# Reading a minibinder's interface with an AMMECR1 domain

The target is an AMMECR1 domain-containing protein from unclassified Candidatus Gracilibacteria.

Target sequence: MHEVVRKTLQIYLRERRVLGHSDFPQDDLSYLNEKNAVFVTLYFGGKVIASQGRINCKKENTLYECVDLALACLTDPRFAENLKNPDLLDQINIRVDTFAPSSRRILRNISELNVRDEGIIFLSQNLGKLSVILPNMIKENPTSEAYFELAKQKAGISAELTNADYVIYALKTTVSSDF

Starting minibinder: MSDVLKKFVKEAKKFYKKAKKIARKAKKAGYDKATIRFRFKSGETITYVYFFKNGKLIRVEYR

Here is the predicted structure of the unmutated complex.
Amino acid sequence: MHEVVRKTLQIYLRERRVLGHSDFPQDDLSYLNEKNAVFVTLYFGGKVIASQGRINCKKENTLYECVDLALACLTDPRFAENLKNPDLLDQINIRVDTFAPSSRRILRNISELNVRDEGIIFLSQNLGKLSVILPNMIKENPTSEAYFELAKQKAGISAELTNADYVIYALKTTVSSDF
Amino acid sequence: MSDVLKKFVKEAKKFYKKAKKIARKAKKAGYDKATIRFRFKSGETITYVYFFKNGKLIRVEYR
């Protein structure tokens, strides 16, 4: 999957062409038969310069979802700020997370999160806010409470919440990366 | 937030408001539990379980 992102960005920046299934090797064509959620994370100099994803597949399949989200990363202000020269594209690192939407599970409380291999989807139904923290995104002292507070902060919520005000999903992802 | 995410969140907010209304009616009727299930346009479901004791809401569970 990370190779799909790299090829998509390379060809689009060079040729302004959006790739289709015929542009990818046969090994990638299995993604045409899937409708998985995709998250693309781009790194430059060890820091995140783009993050784009959806919790459900919007495109017809996982391959086209990945292509679309790779292109969406070009709209992140941090991308333009860090890659003013297209030749620097070779210096980015790419992480792609995929998961089946049906594989996510509702938690009764945050303590049920397996911090070793799960991330969260935080949903505030009353405020209409949603955020995602991918697996292994908290490196120093990863606790379930740290995931919850980071997700709340990312959703722009500083207020105290009661259990009735939000839903938490646990998710596992398949990771493809070049680092 | 993407259009797909906005649609999912909008549906969730609608379900939340509707579930609260149904749960209030169940509480007034003297039930000790109300179970309400909705289906997102994606096909995914969410279930609200409201628990009452002595006419008061004591817990909400999502399934």

Every structure and effect described here comes from a computer prediction of the complex, and none has been measured.

## The binder's strands and helix

Is S2W/I46N a neutral change for binding? No, it is predicted to be very detrimental. In the starting design, binder loop residue S2 rests against target R54, and I46, on the second strand, against target I106. The variant cannot be placed reliably on the target. Either the bulky tryptophan or the loss of a hydrophobic contact could be responsible.

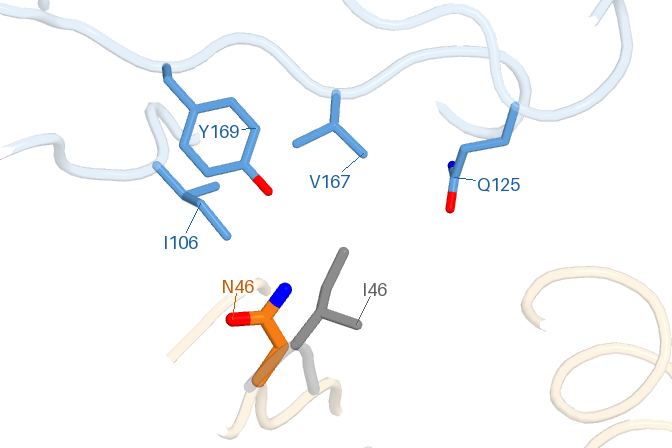
I46N overlaid on the earlier pose, with the old side chain gray, the new one orange, and target I106, Q125, V167 and Y169 blue. These views use one predicted model apiece and draw its polar contacts as dashes; the text counts only contacts that most of the models share.

Does M1L/D3E/I46D weaken binding? Yes, the predicted loss is large, again with no dependable binding arrangement. Binder M1 and D3 only graze target G128 and K58, respectively, so suspicion falls on I46D, which would put a charge beside the target's hydrophobic I106. Its effect is not isolated, however.

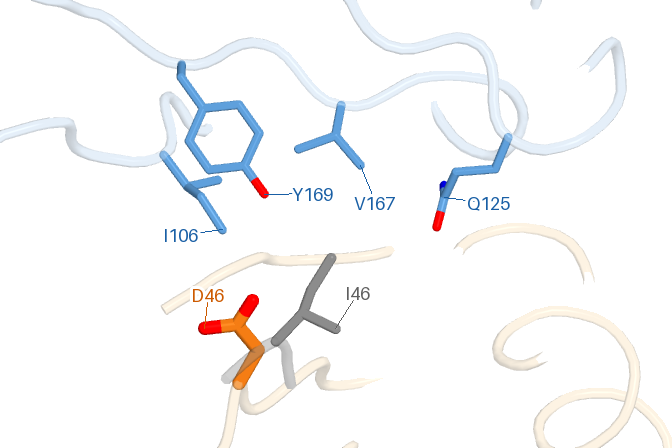
I46D overlaid on the earlier pose, near target I106, Q125, V167 and Y169.

Would a D3G/Y16V/R63Q variant lose grip on the target? Yes, its modelled grip loosens greatly, and its position becomes uncertain. Binder D3 and R63 make only glancing contacts, but helix residue Y16 lies against target Q125 and N126 and hydrogen-bonds to D165. Valine has neither the reach nor the hydroxyl for that, which may account for the loss.

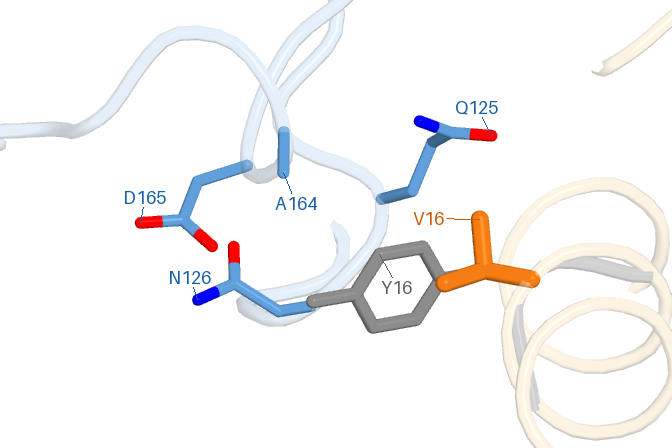
Y16V overlaid on the earlier pose, near target Q125, N126, A164 and D165.

Is it true that Y62N alone would impair recognition of the target? True, predicted recognition suffers, and no trustworthy complex emerges. On the binder's third strand, Y62 touches target I106, Q125, A164 and V167, and hydrogen-bonds to Q125 and the A164 backbone. With its present neighbours, a small amide apparently cannot stand in for it. The starting sequence remains the best design so far.

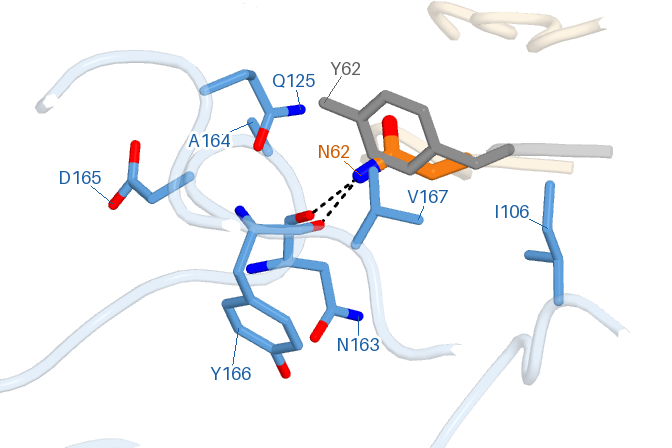
Y62N beside target I106, Q125 and N163 through V167.

## The N-terminal loop and nearby helix

If the binder carried D3Y/V4A, would binding get stronger? Yes, it is predicted to. In the binder's loop, V4 gives up its packing against target R54 and K58, D3 loses its faint contact with K58, and neither replacement finds a stable partner. The contacts do not explain the gain. Both substitutions are carried forward.

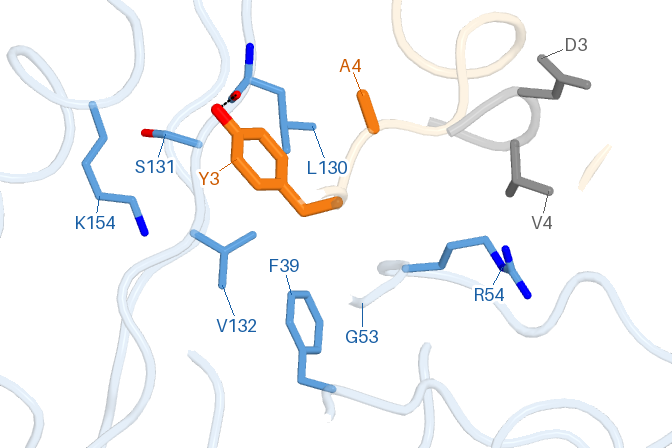
D3Y/V4A, with the old binder overlaid on the new pose, near target F39, G53, R54, L130 and V132.

Can we add L5D/F40Y/I46L without worrying about losing binding? Yes, binding is expected to improve. Binder L5 by now only brushes target R54, whereas D5 lies against R54 and I55 and hydrogen-bonds to the I55 backbone, a natural role for a carboxylate. On the binder's strands, Y40 just reaches target L123 and Y169, and L46 settles against V167. Binder F8 and Y48 lose their packing on target L130 and Q125, respectively. The new hydrogen bond plausibly helps, and all three substitutions are kept.

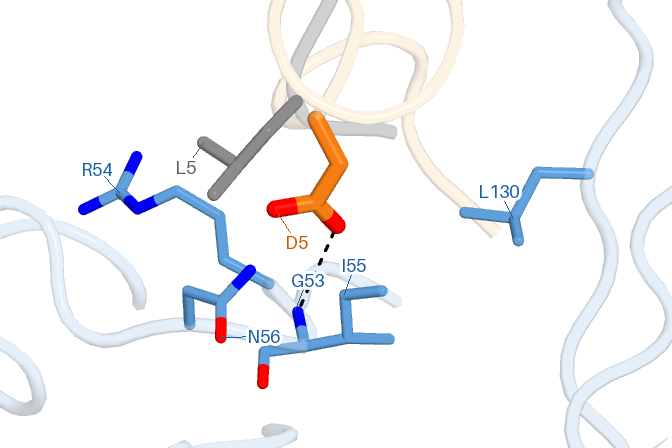
L5D beside target G53, R54, I55, N56 and L130.

Is A12S neutral as far as binding goes? No, the prediction is that it is beneficial. This binder helix position touches target L123 both before and after gaining its hydroxyl. Elsewhere, binder Y48 regains its packing on target Q125, while binder L46 slips off target V167. The serine shows no new bond to the target, so a small shift in seating may be the cause. S12 joins the best design so far.

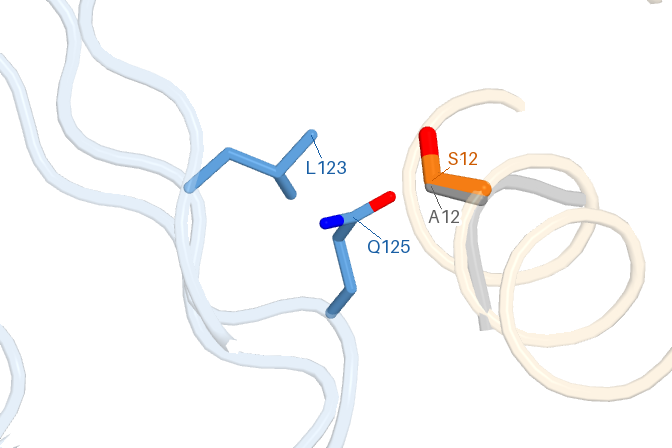
A12S beside target L123 and Q125.

## Around target Q125 and A164

Does K13R/Y48K/Y62N weaken binding? No, it strengthens predicted binding, and all three substitutions are carried forward. Where binder K13 hardly reaches the target, R13 lies along target Q125 and hydrogen-bonds to the N126 backbone. Binder K48 keeps the tyrosine's bond to target Q125 and adds one to the A164 backbone. Binder N62 bonds to the backbone of target Y166 and touches V167. Meanwhile, binder S12 trades target L123 for hydrogen bonds to Q125, and binder V9 picks up L123.

Recall that Y62N is unfavourable in the starting design. One possible reason for the difference is that the lysine's flexible amine now serves the target's A164 backbone, formerly a partner of binder Y62.

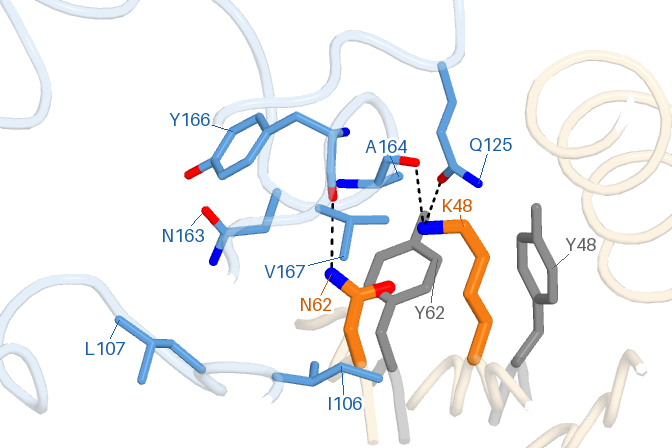
Y48K/Y62N near target I106, Q125, A164, Y166 and V167.

If the F8I/S12P/K48H variant were made, would it lose grip? Yes, its predicted grip is far looser, with no reliable placement. Binder F8 normally leans on target I55, binder S12 and K48 both bond to target Q125, and K48 also reaches the target's A164 backbone. Proline removes the hydroxyl and tends to disrupt a helix, histidine is shorter than lysine, and isoleucine lacks the ring. Any of these could contribute.

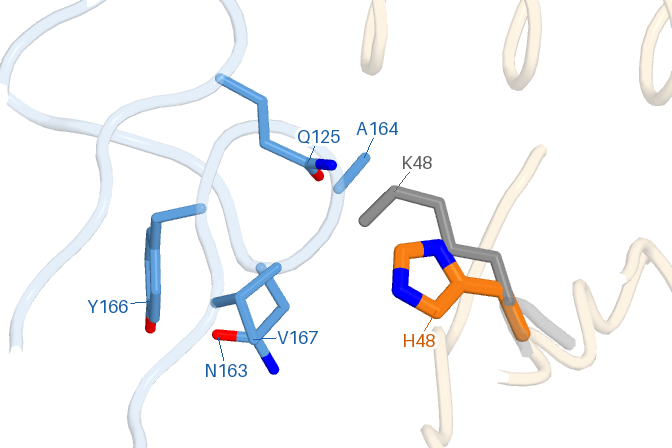
K48H overlaid on the earlier pose, near target Q125, N163, A164, Y166 and V167.

Is it fair to say that S2Q/Y16Q/V60F would impair recognition? No, computed recognition stays about the same. Binder Q16 leaves target N126 but keeps Q125 and the hydrogen bond to D165, adding a bond to the A164 backbone. Binder F60 extends the valine's contact with target A164 to N163, and binder Q2 has no lasting partner. Binder Y50 gains target A164 as binder N62 loses its packing on target V167. Glutamine seems able to fill the tyrosine's polar role here, but the variant is not adopted.

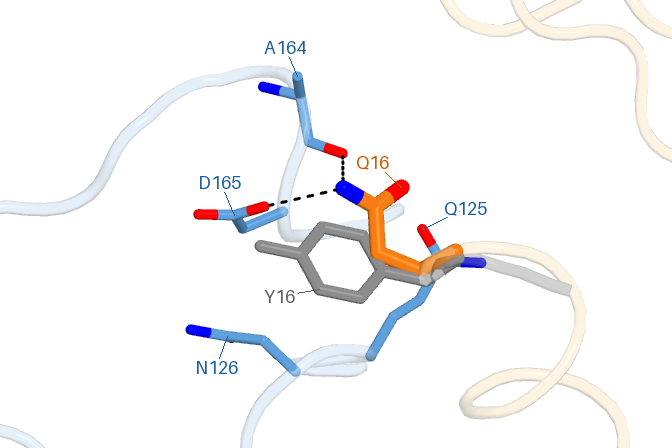
Y16Q beside target Q125, N126, A164 and D165.

## The target's I55 loop and L123 patch

Would D5F/V9H/R13S make binding stronger? No, predicted binding weakens sharply instead. Binder F5 rests on target R54 but cannot reproduce the aspartate's hydrogen bonds, which by now reach the backbone of both I55 and N56. Binder H9 keeps target G128 and L130 but loses L123. Binder S13 bonds to the backbone of target Q125 instead of N126, without the arginine's packing. The damage may be shared among the three sites.

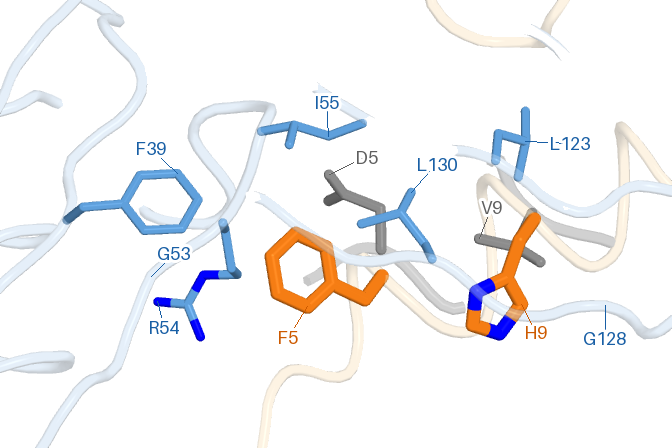
D5F/V9H near target R54, I55, L123, G128 and L130.

Can we order D5Y/E44D without fear of losing binding? No, binding is expected to drop. Binder D44 preserves the glutamate's salt bridge to target R104. Binder Y5 spreads over target F39, G53, R54, I55 and L130 and bonds to the G53 backbone, but gives up the bonds to I55 and N56. Broader packing seems a poor trade for those bonds, although the shorter acid, or binder N62 losing its packing on target V167, may also matter.

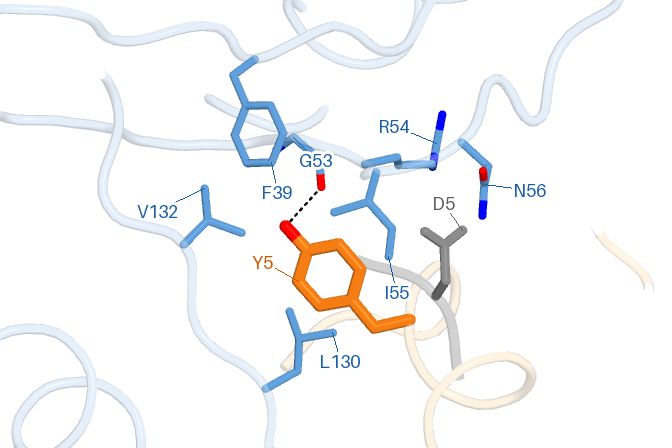
D5Y among target F39, G53, R54, I55, N56 and L130.

Is Y3V/Y16F/E61D a neutral change? No, it is strongly detrimental to modelled binding. Binder V3 gains hydrophobic contacts with target F39, L130 and V132, and binder D61 loses only a faint touch on target R108. Lacking a hydroxyl, binder F16 drops the bond to target D165 and lies against L123, S124, Q125, Y166 and V167. Binder S12 also loses its bonds to target Q125. Again, extra nonpolar contact appears not to make up for lost hydrogen bonds.

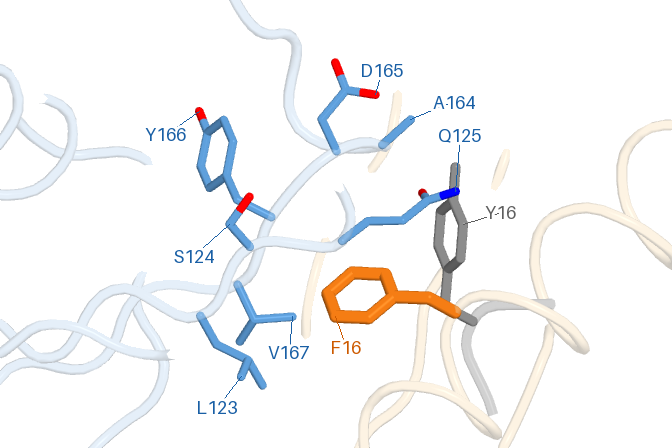
Y16F near target L123, S124, Q125 and A164 through V167.

## The rim at target R108

Does E61L/R63E weaken binding? No, predicted binding looks essentially unaffected. On the binder's third strand, position 61 skims target R108 as either glutamate or leucine. Binder E63 swaps the arginine's light contact with target I106 for packing against R108, though no salt bridge appears. These positions seem tolerant, and the best design so far is unchanged.

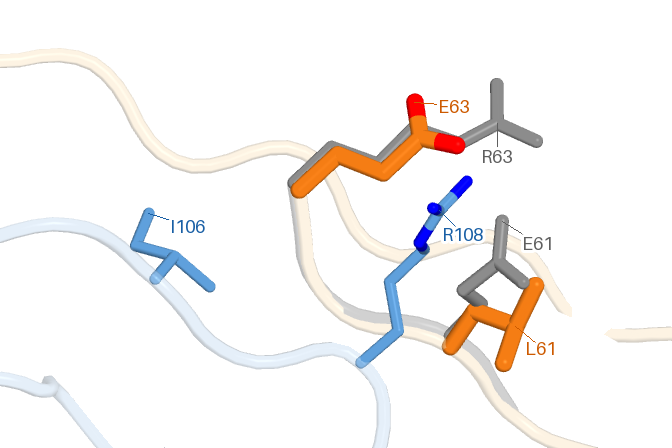
E61L/R63E beside target I106 and R108.

## The target's backbone groups and D165

If D5L restored the original leucine, would the binder lose grip? Yes, its computed grip loosens. Binder L5 touches target I55 and L130, but its side chain cannot hydrogen-bond to the I55 and N56 backbone. Because this substitution comes alone, it shows that aspartate is preferred to leucine here, most likely for those bonds.

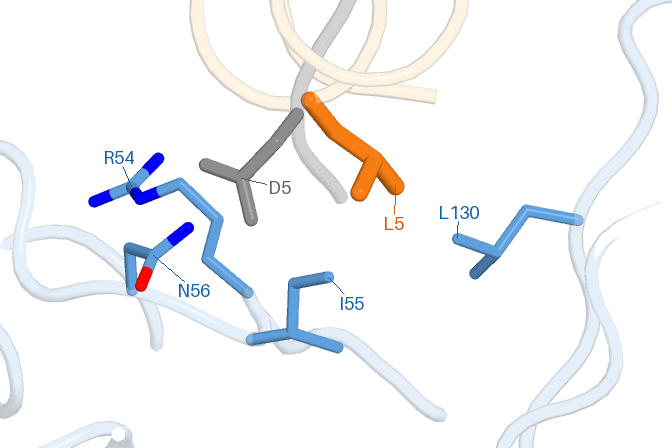
D5L beside target R54, I55, N56 and L130.

Is it true that D5Q/N62Y would impair recognition? True, and the predicted impairment is severe. Binder Q5 still touches target I55 but loses the backbone bonds, so polarity alone seems insufficient. Binder Y62 bonds to target Q125 and the backbone of N163, A164 and Y166, while binder S12 loses its backbone bond to target Q125. Even a well-connected tyrosine does not rescue this pair, and we cannot tell whether it helps or hurts.

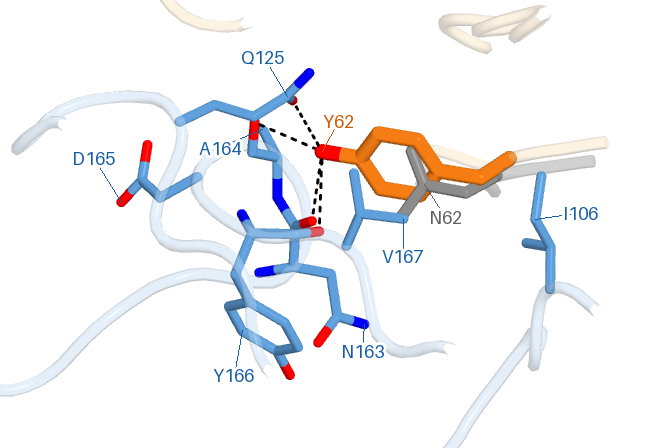
N62Y beside target I106, Q125 and N163 through V167.

If the binder carried D5S/V9M/Y16H, would it bind more strongly? No, it is predicted to bind more weakly. Binder M9 adds target K129 to the valine's contacts, and binder H16 keeps the bond to target D165 while adding one to the A164 backbone. Binder S5, however, makes no lasting contact, although binder Y3 now bonds to the backbone of target I55. That change, along with the bonds that binder S12 and R13 lose to target Q125 and N126, may outweigh the gains.

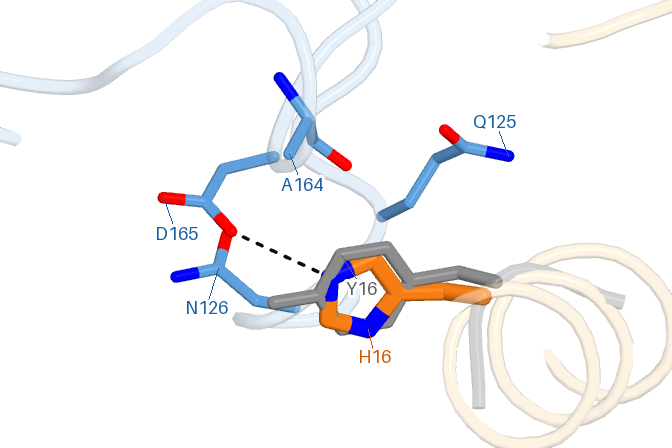
Y16H beside target Q125, N126, A164 and D165.

Could we order R13F/Y16D/E44K and count on keeping binding? No, a steep drop is predicted. Binder F13 touches target N126 without the arginine's hydrogen bond. Binder D16 loses the bond to target D165, and binder K44 exchanges the salt bridge with target R104 for a backbone bond. Both put like charges near each other, which probably hurts. Binder S12 and K48 also lose their bonds to target Q125 and A164, respectively.

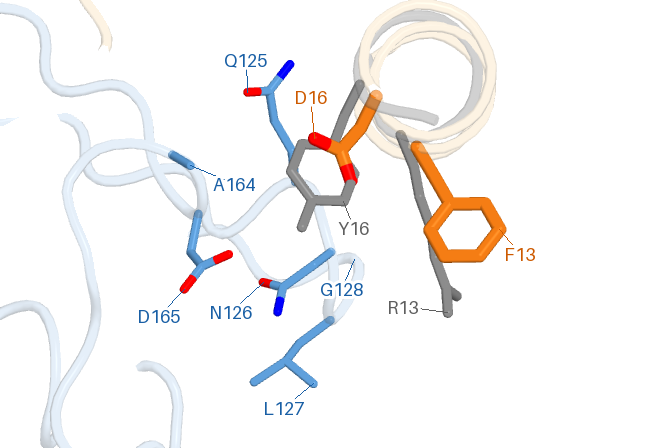
R13F/Y16D near target Q125 through G128, A164 and D165.

## The interface as a whole

The best design overall carries D3Y/V4A/L5D/A12S/K13R/F40Y/I46L/Y48K/Y62N. Its interface is modelled with confidence, and its predicted binding is far better than that of the starting design.

Final sequence: MSYADKKFVKESRKFYKKAKKIARKAKKAGYDKATIRFRYKSGETLTKVYFFKNGKLIRVENR

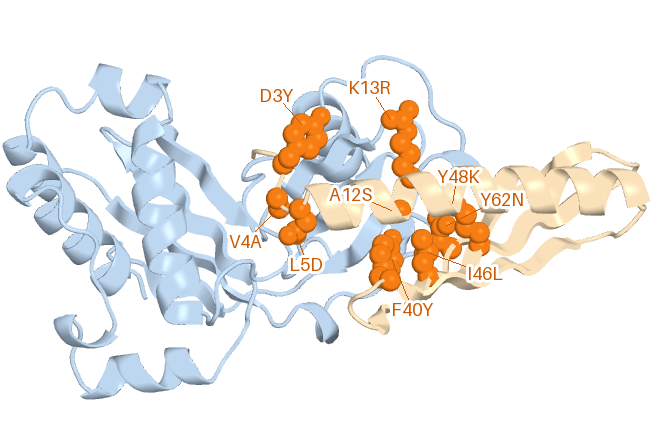
The final complex, with the target pale blue, the binder pale orange and side chains that differ from the start shown as orange spheres.

What, then, does this target want? The predictions favor well-placed hydrogen bonds, many of them to its backbone. The clearest case is aspartate at binder position 5, facing target I55 and N56. Around target Q125, N126, A164 and Y166, they favor a small hydroxyl at binder position 12, together with long hydrogen-bond donors at 13 and 48 and asparagine at 62, the last three supported as a set. Binder position 16 appears to need a side chain that can bond to target D165, as tyrosine and glutamine do.

Hydrophobic contacts frame these bonds: binder F8 on target I55, binder V9 on target L123 and L130, binder L46 on target V167, and binder V60 on target A164. An acid at binder position 44 pairs with target R104, while binder positions 61 and 63 appear to leave room for choice.

The predictions argue against replacing binder D5 and against introducing Y62N alone into the starting design. From combined substitutions, and so less certainly, they also disfavor asparagine or aspartate at binder position 46, proline in the helix, and like charges facing target D165 or R104. Above all, they favor keeping the hydrogen bonds to the target's I55 loop and Q125 region over trading them for more hydrophobic contact.